# Mutating a nanobody against UPF0102 protein J4N83_03035

Target, from a Chloroflexota bacterium: MTRSRKSLGAFGESYAVALLTRSGYRVLSRNVRLTSGEIDIVARDGETLVFVEVRTRQSDRFGSPEESVTRAKAQRLIDLGHEYVQAHDVTSEEWRIDVVALEVDRKGNVTRADLIKSAVG

Starting nanobody: QVQLQESGGGLVQAGGSLRLSCAGSGRTDDISIMAWFRQAPGKEREFVSSIVPSNGFKVYRDSVKGRFTIARDNAANAVYLQMNSLKPEDTAVYYCAAVLVTTLKQYWGQGTQVTVSS

Co-folded model of the target and the binder:
Amino acid sequence: MTRSRKSLGAFGESYAVALLTRSGYRVLSRNVRLTSGEIDIVARDGETLVFVEVRTRQSDRFGSPEESVTRAKAQRLIDLGHEYVQAHDVTSEEWRIDVVALEVDRKGNVTRADLIKSAVG
Amino acid sequence: QVQLQESGGGLVQAGGSLRLSCAGSGRTDDISIMAWFRQAPGKEREFVSSIVPSNGFKVYRDSVKGRFTIARDNAANAVYLQMNSLKPEDTAVYYCAAVLVTTLKQYWGQGTQVTVSS
């Protein structure tokens, strides 16, 4: 998972940064490696610390980009958030987990891009 | 509106090098991402590398890290992909792409062929 970068995922992450910036977020870090895994993007939305999971799907007809994060994946993201705030001594700060859901066609065009605030937790 | 033109493709032996260029025209000051993709016959188009013009942040697919370098021209109208230690697996049509700041709309070049012989 942590070094497994699909061609689509790497571009999707850069696209997500552009989307978040346009949406008023201040992006702090990307690909933050922690003991229990990796956080795709760490950002601020105003004063709130936001951990952003980027999901990229190829536009193959069935299923949507906002297909929910599995319960196991959701718990992993929550655990990563707790690990991050502990490691950076910011446990008293408000934080949340957002999802950027992208659909990409076979030519690499992003055909749908959704920022889903508080998508986990 | 952005127009992109790739150049620098060609035939090269394995282990050799090529430098691709992507020249942009139009509203190039509104670009948030410049990227290279590639597509081999019978395969899906895949991301290769990108650069964010405003801060120089670069991303590479794992299979090209250490061999390929993306860089931006000082004039800010062109992006380059220096490809070293080329392998037959790198054979593909290489496409330049740009993503705009204001709309996130994507623009593509016409592609340039890279062929790596063994």
């Amino acid at each position: 998972m942590t070094r497994s970068r699909k061609s689509l995922g790497a571009f999707g992450e850069s696209y997500a940064v552009a989307l978040l910036t346009r949406s008023g977020y201040r992006v702090l870090s990307r690909n933050v490696r922690l003991t229990s895994g990796e956080i795709d993007i760490v950002a601020r939305d105003g004063e709130t610390l936001v951990f952003v999971e980027v999901r990229t799907r190829q536009s193959d007809r069935f299923g949507s980009p906002e297909e929910s994060v599995t319960r196991a994946k959701a718990q992993r993201l929550i655990d990563l958030g707790h690990e991050y705030v502990q490691a950076h001594d910011v446990t008293s700060e408000e934080w949340r987990i957002d999802v950027v859901a992208l659909e990409v066609d076979r030519k690499g065009n992003v055909t749908r891009a959704d920022l889903i605030k508080s998508a986990v937790g | 509106q952005v127009q992109l033109q790739e150049s620098g493709g060609g035939l090269v032996q394995a282990g050799g090098s090529l430098r691709l260029s992507c020249a942009g025209s139009g509203r190039t000051d509104d670009i948030s991402i410049m990227a290279w993709f590639r597509q081999a016959p019978g395969k899906e188009r895949e991301f290769v590398s990108s650069i964010v013009p405003s801060n120089g942040f670069k991303v590479y697919r794992d299979s090209v890290k250490g061999r390929f370098t993306i860089a931006r021209d000082n004039a800010a109208n062109a992006v380059y992909l220096q490809m070293n230690s080329l392998k037959p697996e790198d054979t593909a049509v290489y496409y330049c792409a740009a993503v705009l700041v204001t709309t996130l709309k994507q623009y593509w070049g016409q592609g340039t062929q890279v062929t790596v012989s063994s």

The site combines a target helix, bearing Phe11, Tyr15 and Arg22, with nearby Arg30 and a loop from Arg106 to Val110. At the start, all three of the binder's CDR loops meet the helix, CDR3 also reaches the target loop, and framework residues touch both. Numbering is sequential along each chain and follows no antibody scheme.

Every structure and outcome here comes from computational prediction, not measurement. Each candidate is made from the current lead, the best design so far.

## Candidate 1: F57L

Binder Phe57, in CDR2, rests against target Arg30. Would F57L help or hurt the interaction?

Prediction: It hurts, and the mutation is dropped. Leucine still touches Arg30, but its short, branched side chain may cover the arginine less well than a flat ring does.

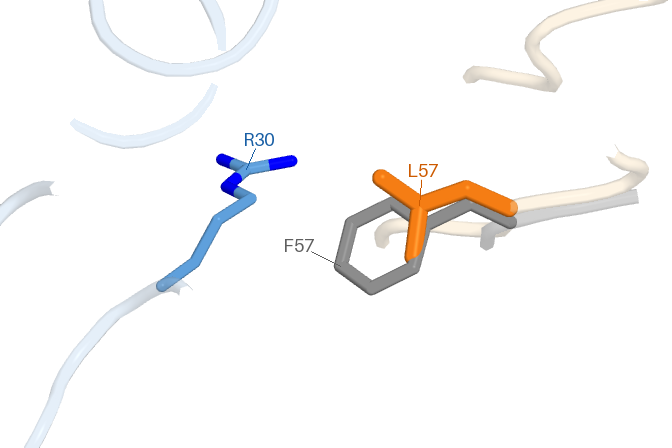
F57L beside target Arg30, with the old side chain gray, the new one orange and target residues blue. Each close-up shows one of several predicted models, with close polar atoms joined by dashes; a bond that most other predictions lack is treated as absent in the text.

## Candidate 2: A35Q

Binder Ala35, in CDR1, only grazes target Phe11. Does A35Q weaken binding?

Prediction: Yes, severely, so alanine stays. The binder can no longer be placed reliably on the target. There may be too little room here for glutamine's longer, polar side chain.

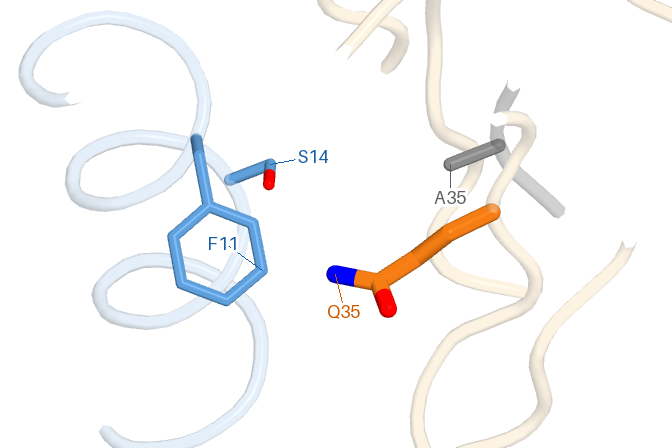
A35Q with target Phe11 and Ser14.

## Candidate 3: V59L

In CDR2, binder Val59 sits against target Ala10. Could V59L cost the binder some of its grip?

Prediction: Yes, the grip loosens, and valine is retained. Leucine meets the same alanine and finds no new partner, so its extra length probably fits less comfortably against the helix.

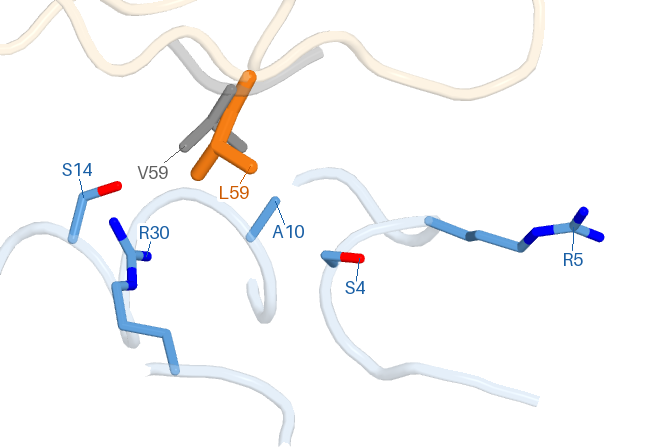
V59L with target residues including Ala10, Ser14 and Arg30.

## Candidate 4: F57Q

F57Q replaces the binder ring lying on target Arg30 with an amide. Is binding diminished?

Prediction: No, it is about the same, and the current lead stands. Gln57 touches Arg30 and hydrogen-bonds to it, while binder Val99 loses contact with target Phe11. The new bond may just offset the lost packing.

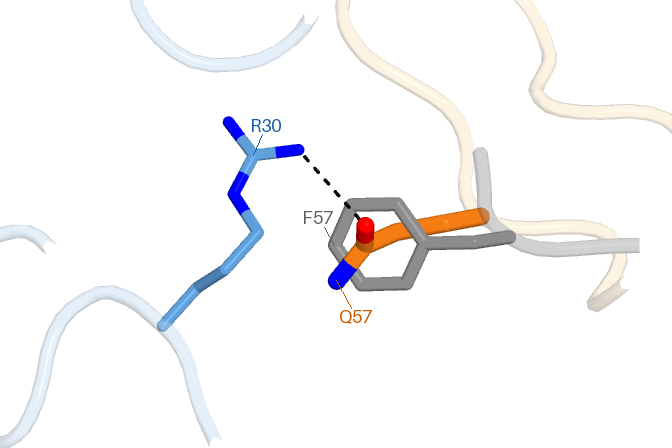
F57Q next to target Arg30.

## Candidate 5: F57R

F57R puts a positive charge where binder Phe57 meets target Arg30. Does it make the binder stick better?

Prediction: No, binding stays roughly where it was, and the mutation is set aside. The two arginines pack together despite their like charges. Their flat ends may stack well enough to balance the repulsion.

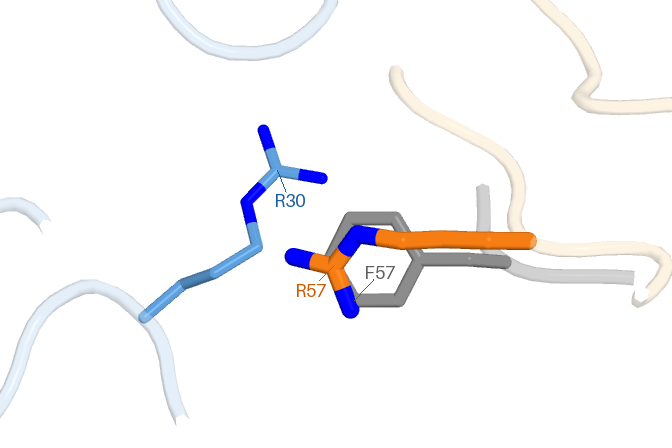
F57R alongside target Arg30.

## Candidate 6: S32T

Binder Ser32, in CDR1, makes only glancing contact with target Ala18. What happens to binding with S32T?

Prediction: Very little, so serine stays. Threonine hardly reaches Ala18 either, suggesting that its added methyl group buries little surface. Binder Val99 again loses contact with target Phe11, at no evident cost.

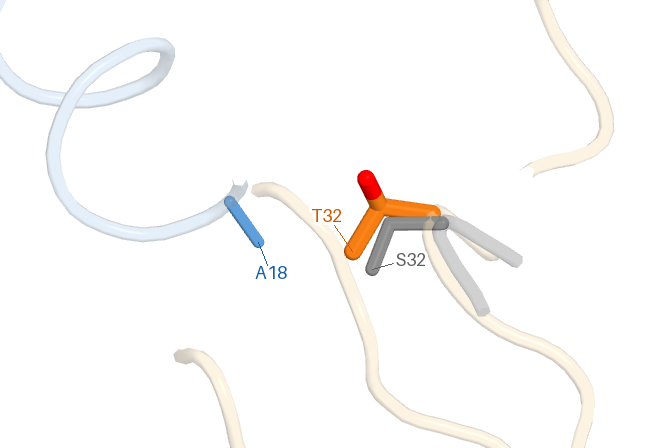
S32T near target Ala18.

## Candidate 7: S50Y

Binder Ser50, in CDR2, just brushes target Ser14. Would S50Y help or hurt?

Prediction: It hurts badly and is discarded. No dependable binding arrangement emerges, plausibly because the large ring crowds the helix. A residue with little contact does not necessarily have room to grow.

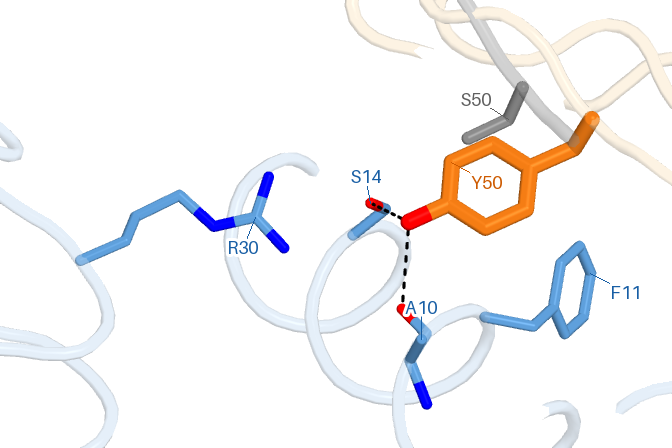
S50Y with target Ala10, Phe11, Ser14 and Arg30.

## Candidate 8: F57Y

F57Y adds a hydroxyl to the binder ring that rests on target Arg30. Does it weaken binding?

Prediction: No, it strengthens binding, and this becomes the current lead. Tyr57 lies against Arg30 as before, so the contacts alone do not explain the gain. Since leucine does worse while glutamine and arginine break even, the site may reward both a flat surface and a polar tip, which tyrosine combines.

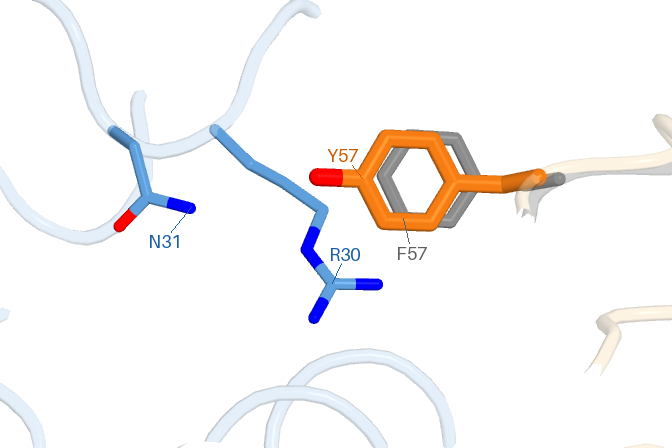
F57Y with target Arg30 and Asn31.

## Candidate 9: L104V and Q106N

In CDR3, binder Leu104 touches target Tyr15, Ala18, Leu19 and Arg22, with a backbone hydrogen bond to Tyr15. Binder Gln106 contacts target Phe11 and Asn109 and hydrogen-bonds to the backbone of Gly108 and Val110. Could shortening both, with L104V and Q106N, cost some grip?

Prediction: No, the grip tightens, and both mutations are carried forward. The binder shifts on the target. Val104 now meets target Val110, while Asn106 keeps the Asn109 contact and the bond to Val110.

Elsewhere, binder Ser50 gains a hydrogen bond to target Ser14, and binder Ile33 moves from Ser14 to Ala18. Target Arg22 gains a bond to the backbone of binder Asp30 and loses one to that of Thr102. The shorter side chains may let the whole interface settle better, though neither mutation can be credited alone.

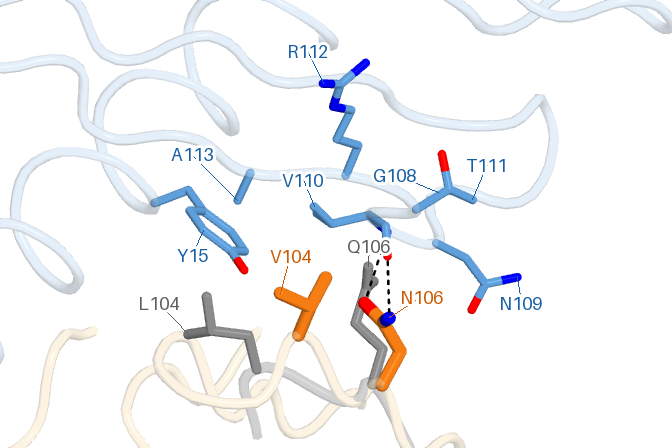
L104V and Q106N with target Tyr15 and Gly108 through Ala113, the old binder laid onto the new pose.

## Candidate 10: S50R and V101A

Binder Ser50 now hydrogen-bonds to target Ser14, and Val101, in CDR3, nestles among target Tyr15, Ala18, Leu19 and Arg22. Is binding diminished with S50R and V101A together?

Prediction: Yes, greatly, and neither is kept. The complex has no trustworthy modelled arrangement. Arginine may crowd position 50, as tyrosine seems to, and alanine may leave a hydrophobic patch underfilled, but their effects cannot be separated.

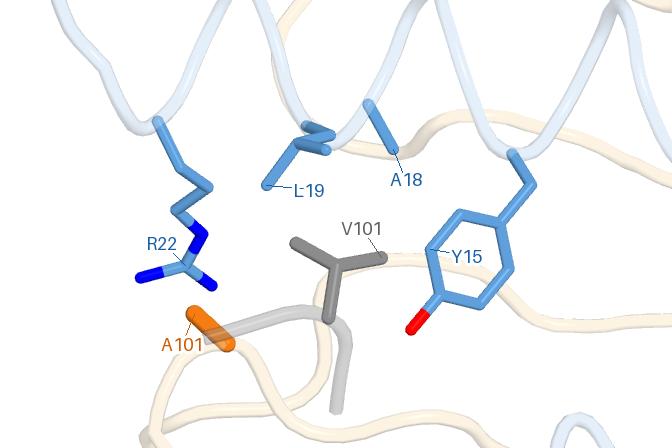
V101A with target Tyr15, Ala18, Leu19 and Arg22, the variant laid onto the earlier design's pose.

## Candidate 11: Y57W and N106F

Binder Tyr57 lies against target Val17 and Arg30, while binder Asn106 touches target Asn109 and bonds to the Val110 backbone. Do Y57W and N106F make the binder stick better?

Prediction: No, they make binding worse, and both are dropped. Trp57 spreads over target Val27 through Arg30. Phe106 touches target Phe11, Tyr15, Asn109 and Val110 but cannot make asparagine's hydrogen bond. Although further contacts form elsewhere, binder Trp108 loses its packing against target Lys107 and Gly108. A poorer hold on that loop may outweigh the gains, but either mutation could be responsible.

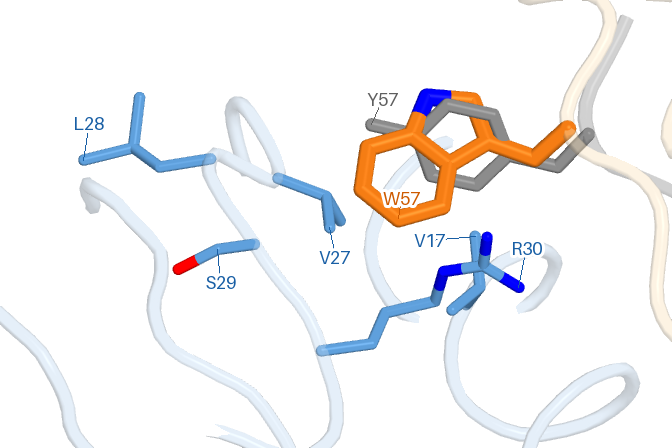
Y57W with target Val17 and Val27 through Arg30.

## Candidate 12: T102E

Binder Thr102, in CDR3, leans on target Arg22. What happens to binding if T102E places a negative charge there?

Prediction: It is roughly unchanged, and threonine remains. Glu102 keeps the contact and adds a salt bridge to Arg22. The attraction may do little more than repay the cost of stripping water from both charges.

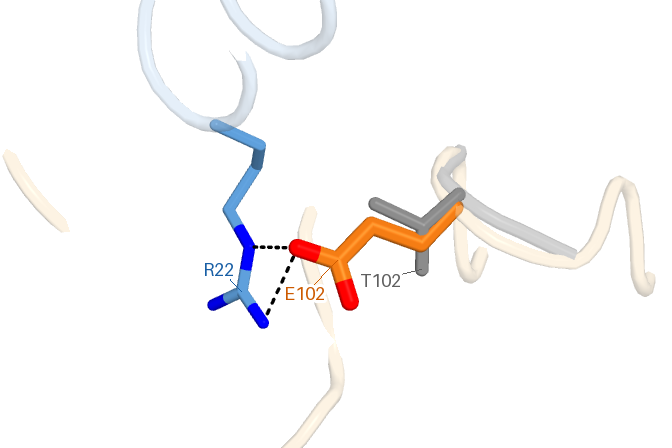
T102E beside target Arg22.

## Candidate 13: I31N and S54N

The backbone of binder Ile31, in CDR1, hydrogen-bonds to target Arg22, and Ser54, in CDR2, scarcely reaches target Thr21. Would I31N and S54N help or hurt?

Prediction: Neither, really, so the current lead stands. Asn31 rests on Arg22, and Asn54 finds no lasting partner. Arg22 loses its bonds to the CDR1 backbone and its contact with binder Val101, while new contacts form at target Phe11, Tyr15 and Val110. These changes may cancel out.

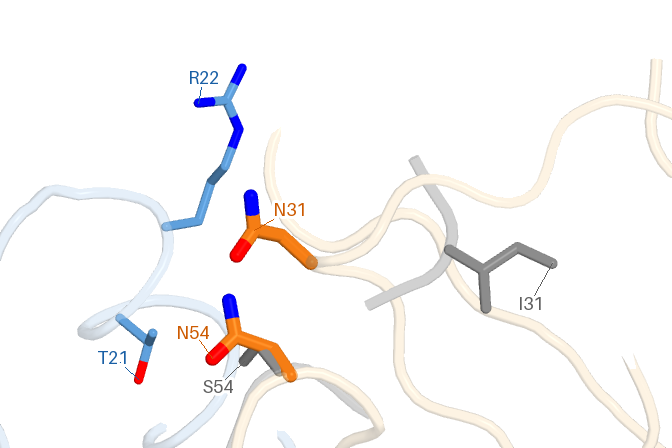
I31N and S54N with target Thr21 and Arg22, the old binder laid onto the new pose.

## Candidate 14: V99F

Binder Val99, in CDR3, touches only target Tyr15 in the current lead. Does V99F weaken binding?

Prediction: No, it strengthens binding and joins the current lead. Phe99 reaches target Phe11, Tyr15 and Val110, and binder Asn106 gains packing against Val110 too. The ring probably fills a hydrophobic space between helix and loop that valine cannot span.

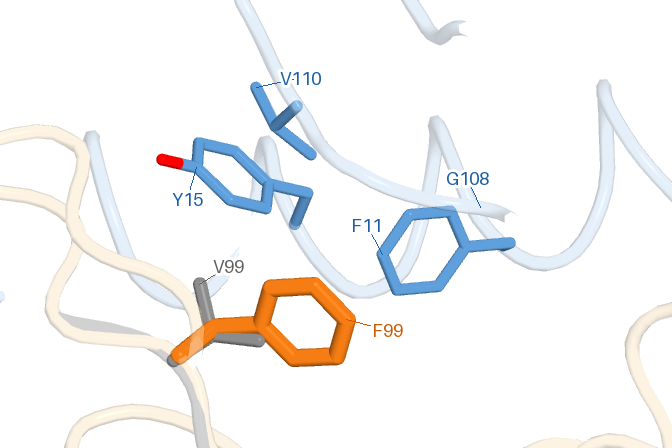
V99F with target Phe11, Tyr15, Gly108 and Val110.

## Candidate 15: S32D

Binder Ser32 lies at the fringe of target Ala18 and Arg22. Could S32D cost the binder some grip?

Prediction: No, the grip stays much as before, and the mutation is not adopted. Asp32 touches Arg22 and forms a salt bridge with it, and binder Asp62 pairs with target Lys6. However, binder Ile31 loses its backbone bond to Arg22, so that arginine may simply be trading partners.

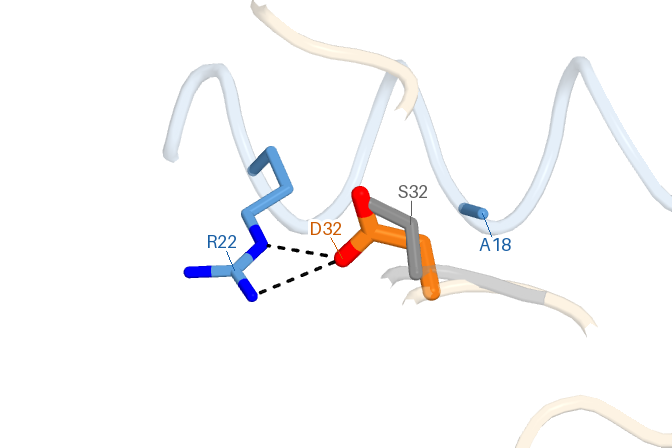
S32D with target Ala18 and Arg22.

## Candidate 16: D30L

Binder Asp30, in CDR1, hydrogen-bonds through its backbone to target Arg22. Is binding diminished in the D30L variant?

Prediction: No, it is essentially undiminished, but no better, so aspartate stays. Leu30 loses the bond and only skims Arg22, which suggests that this bond contributes little.

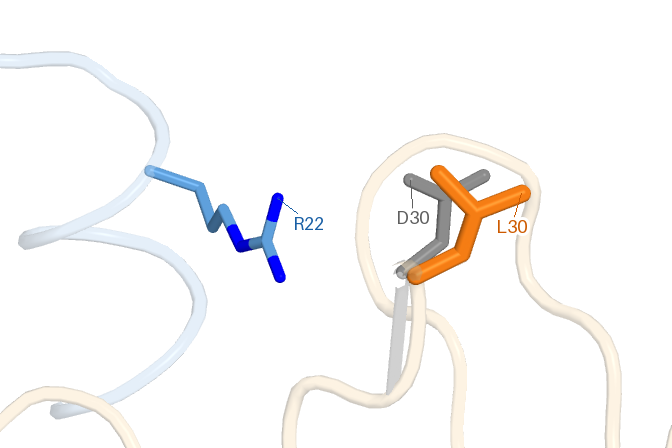
D30L near target Arg22.

## The final design: F57Y, V99F, L104V and Q106N

Candidate 14 is the best overall, with a confidently modelled interface and far better predicted binding than the starting nanobody.

Final sequence: QVQLQESGGGLVQAGGSLRLSCAGSGRTDDISIMAWFRQAPGKEREFVSSIVPSNGYKVYRDSVKGRFTIARDNAANAVYLQMNSLKPEDTAVYYCAAFLVTTVKNYWGQGTQVTVSS

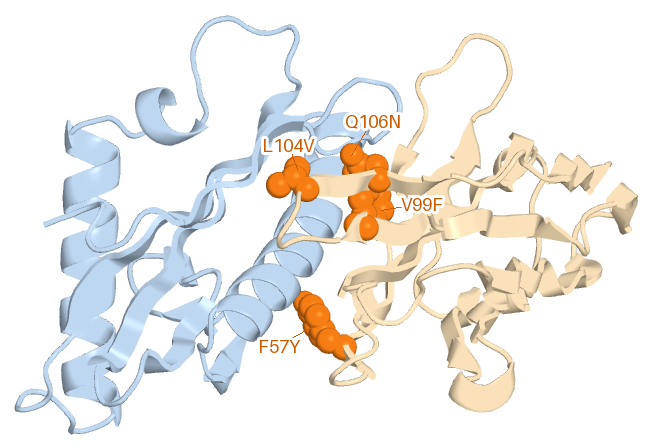
The final complex, with the target pale blue, the binder pale orange and side chains that differ from the start as orange spheres.

## What this target wants from a binder

The predictions favor hydrophobic coverage of the helix and its neighboring loop. An aromatic ring at binder position 99 spans target Phe11, Tyr15 and Val110, while binder Val101 covers the patch around target Ala18 and Leu19. Compact Val104 and hydrogen-bonding Asn106 are favored as a pair along the loop. Binder framework residues Phe37, Phe47 and Trp108 add contacts throughout this surface, though none is tested by mutation. Facing target Arg30, tyrosine is the best residue tried at binder position 57.

The predictions argue for keeping binder Ala35 and Ser50 small, and against leucine at 57 or 59 or the bulky pairing of Trp57 and Phe106. Added salt bridges to target Arg22 bring no clear predicted benefit. Side chains that fit the available space appear to matter more than extra charge or extra contacts.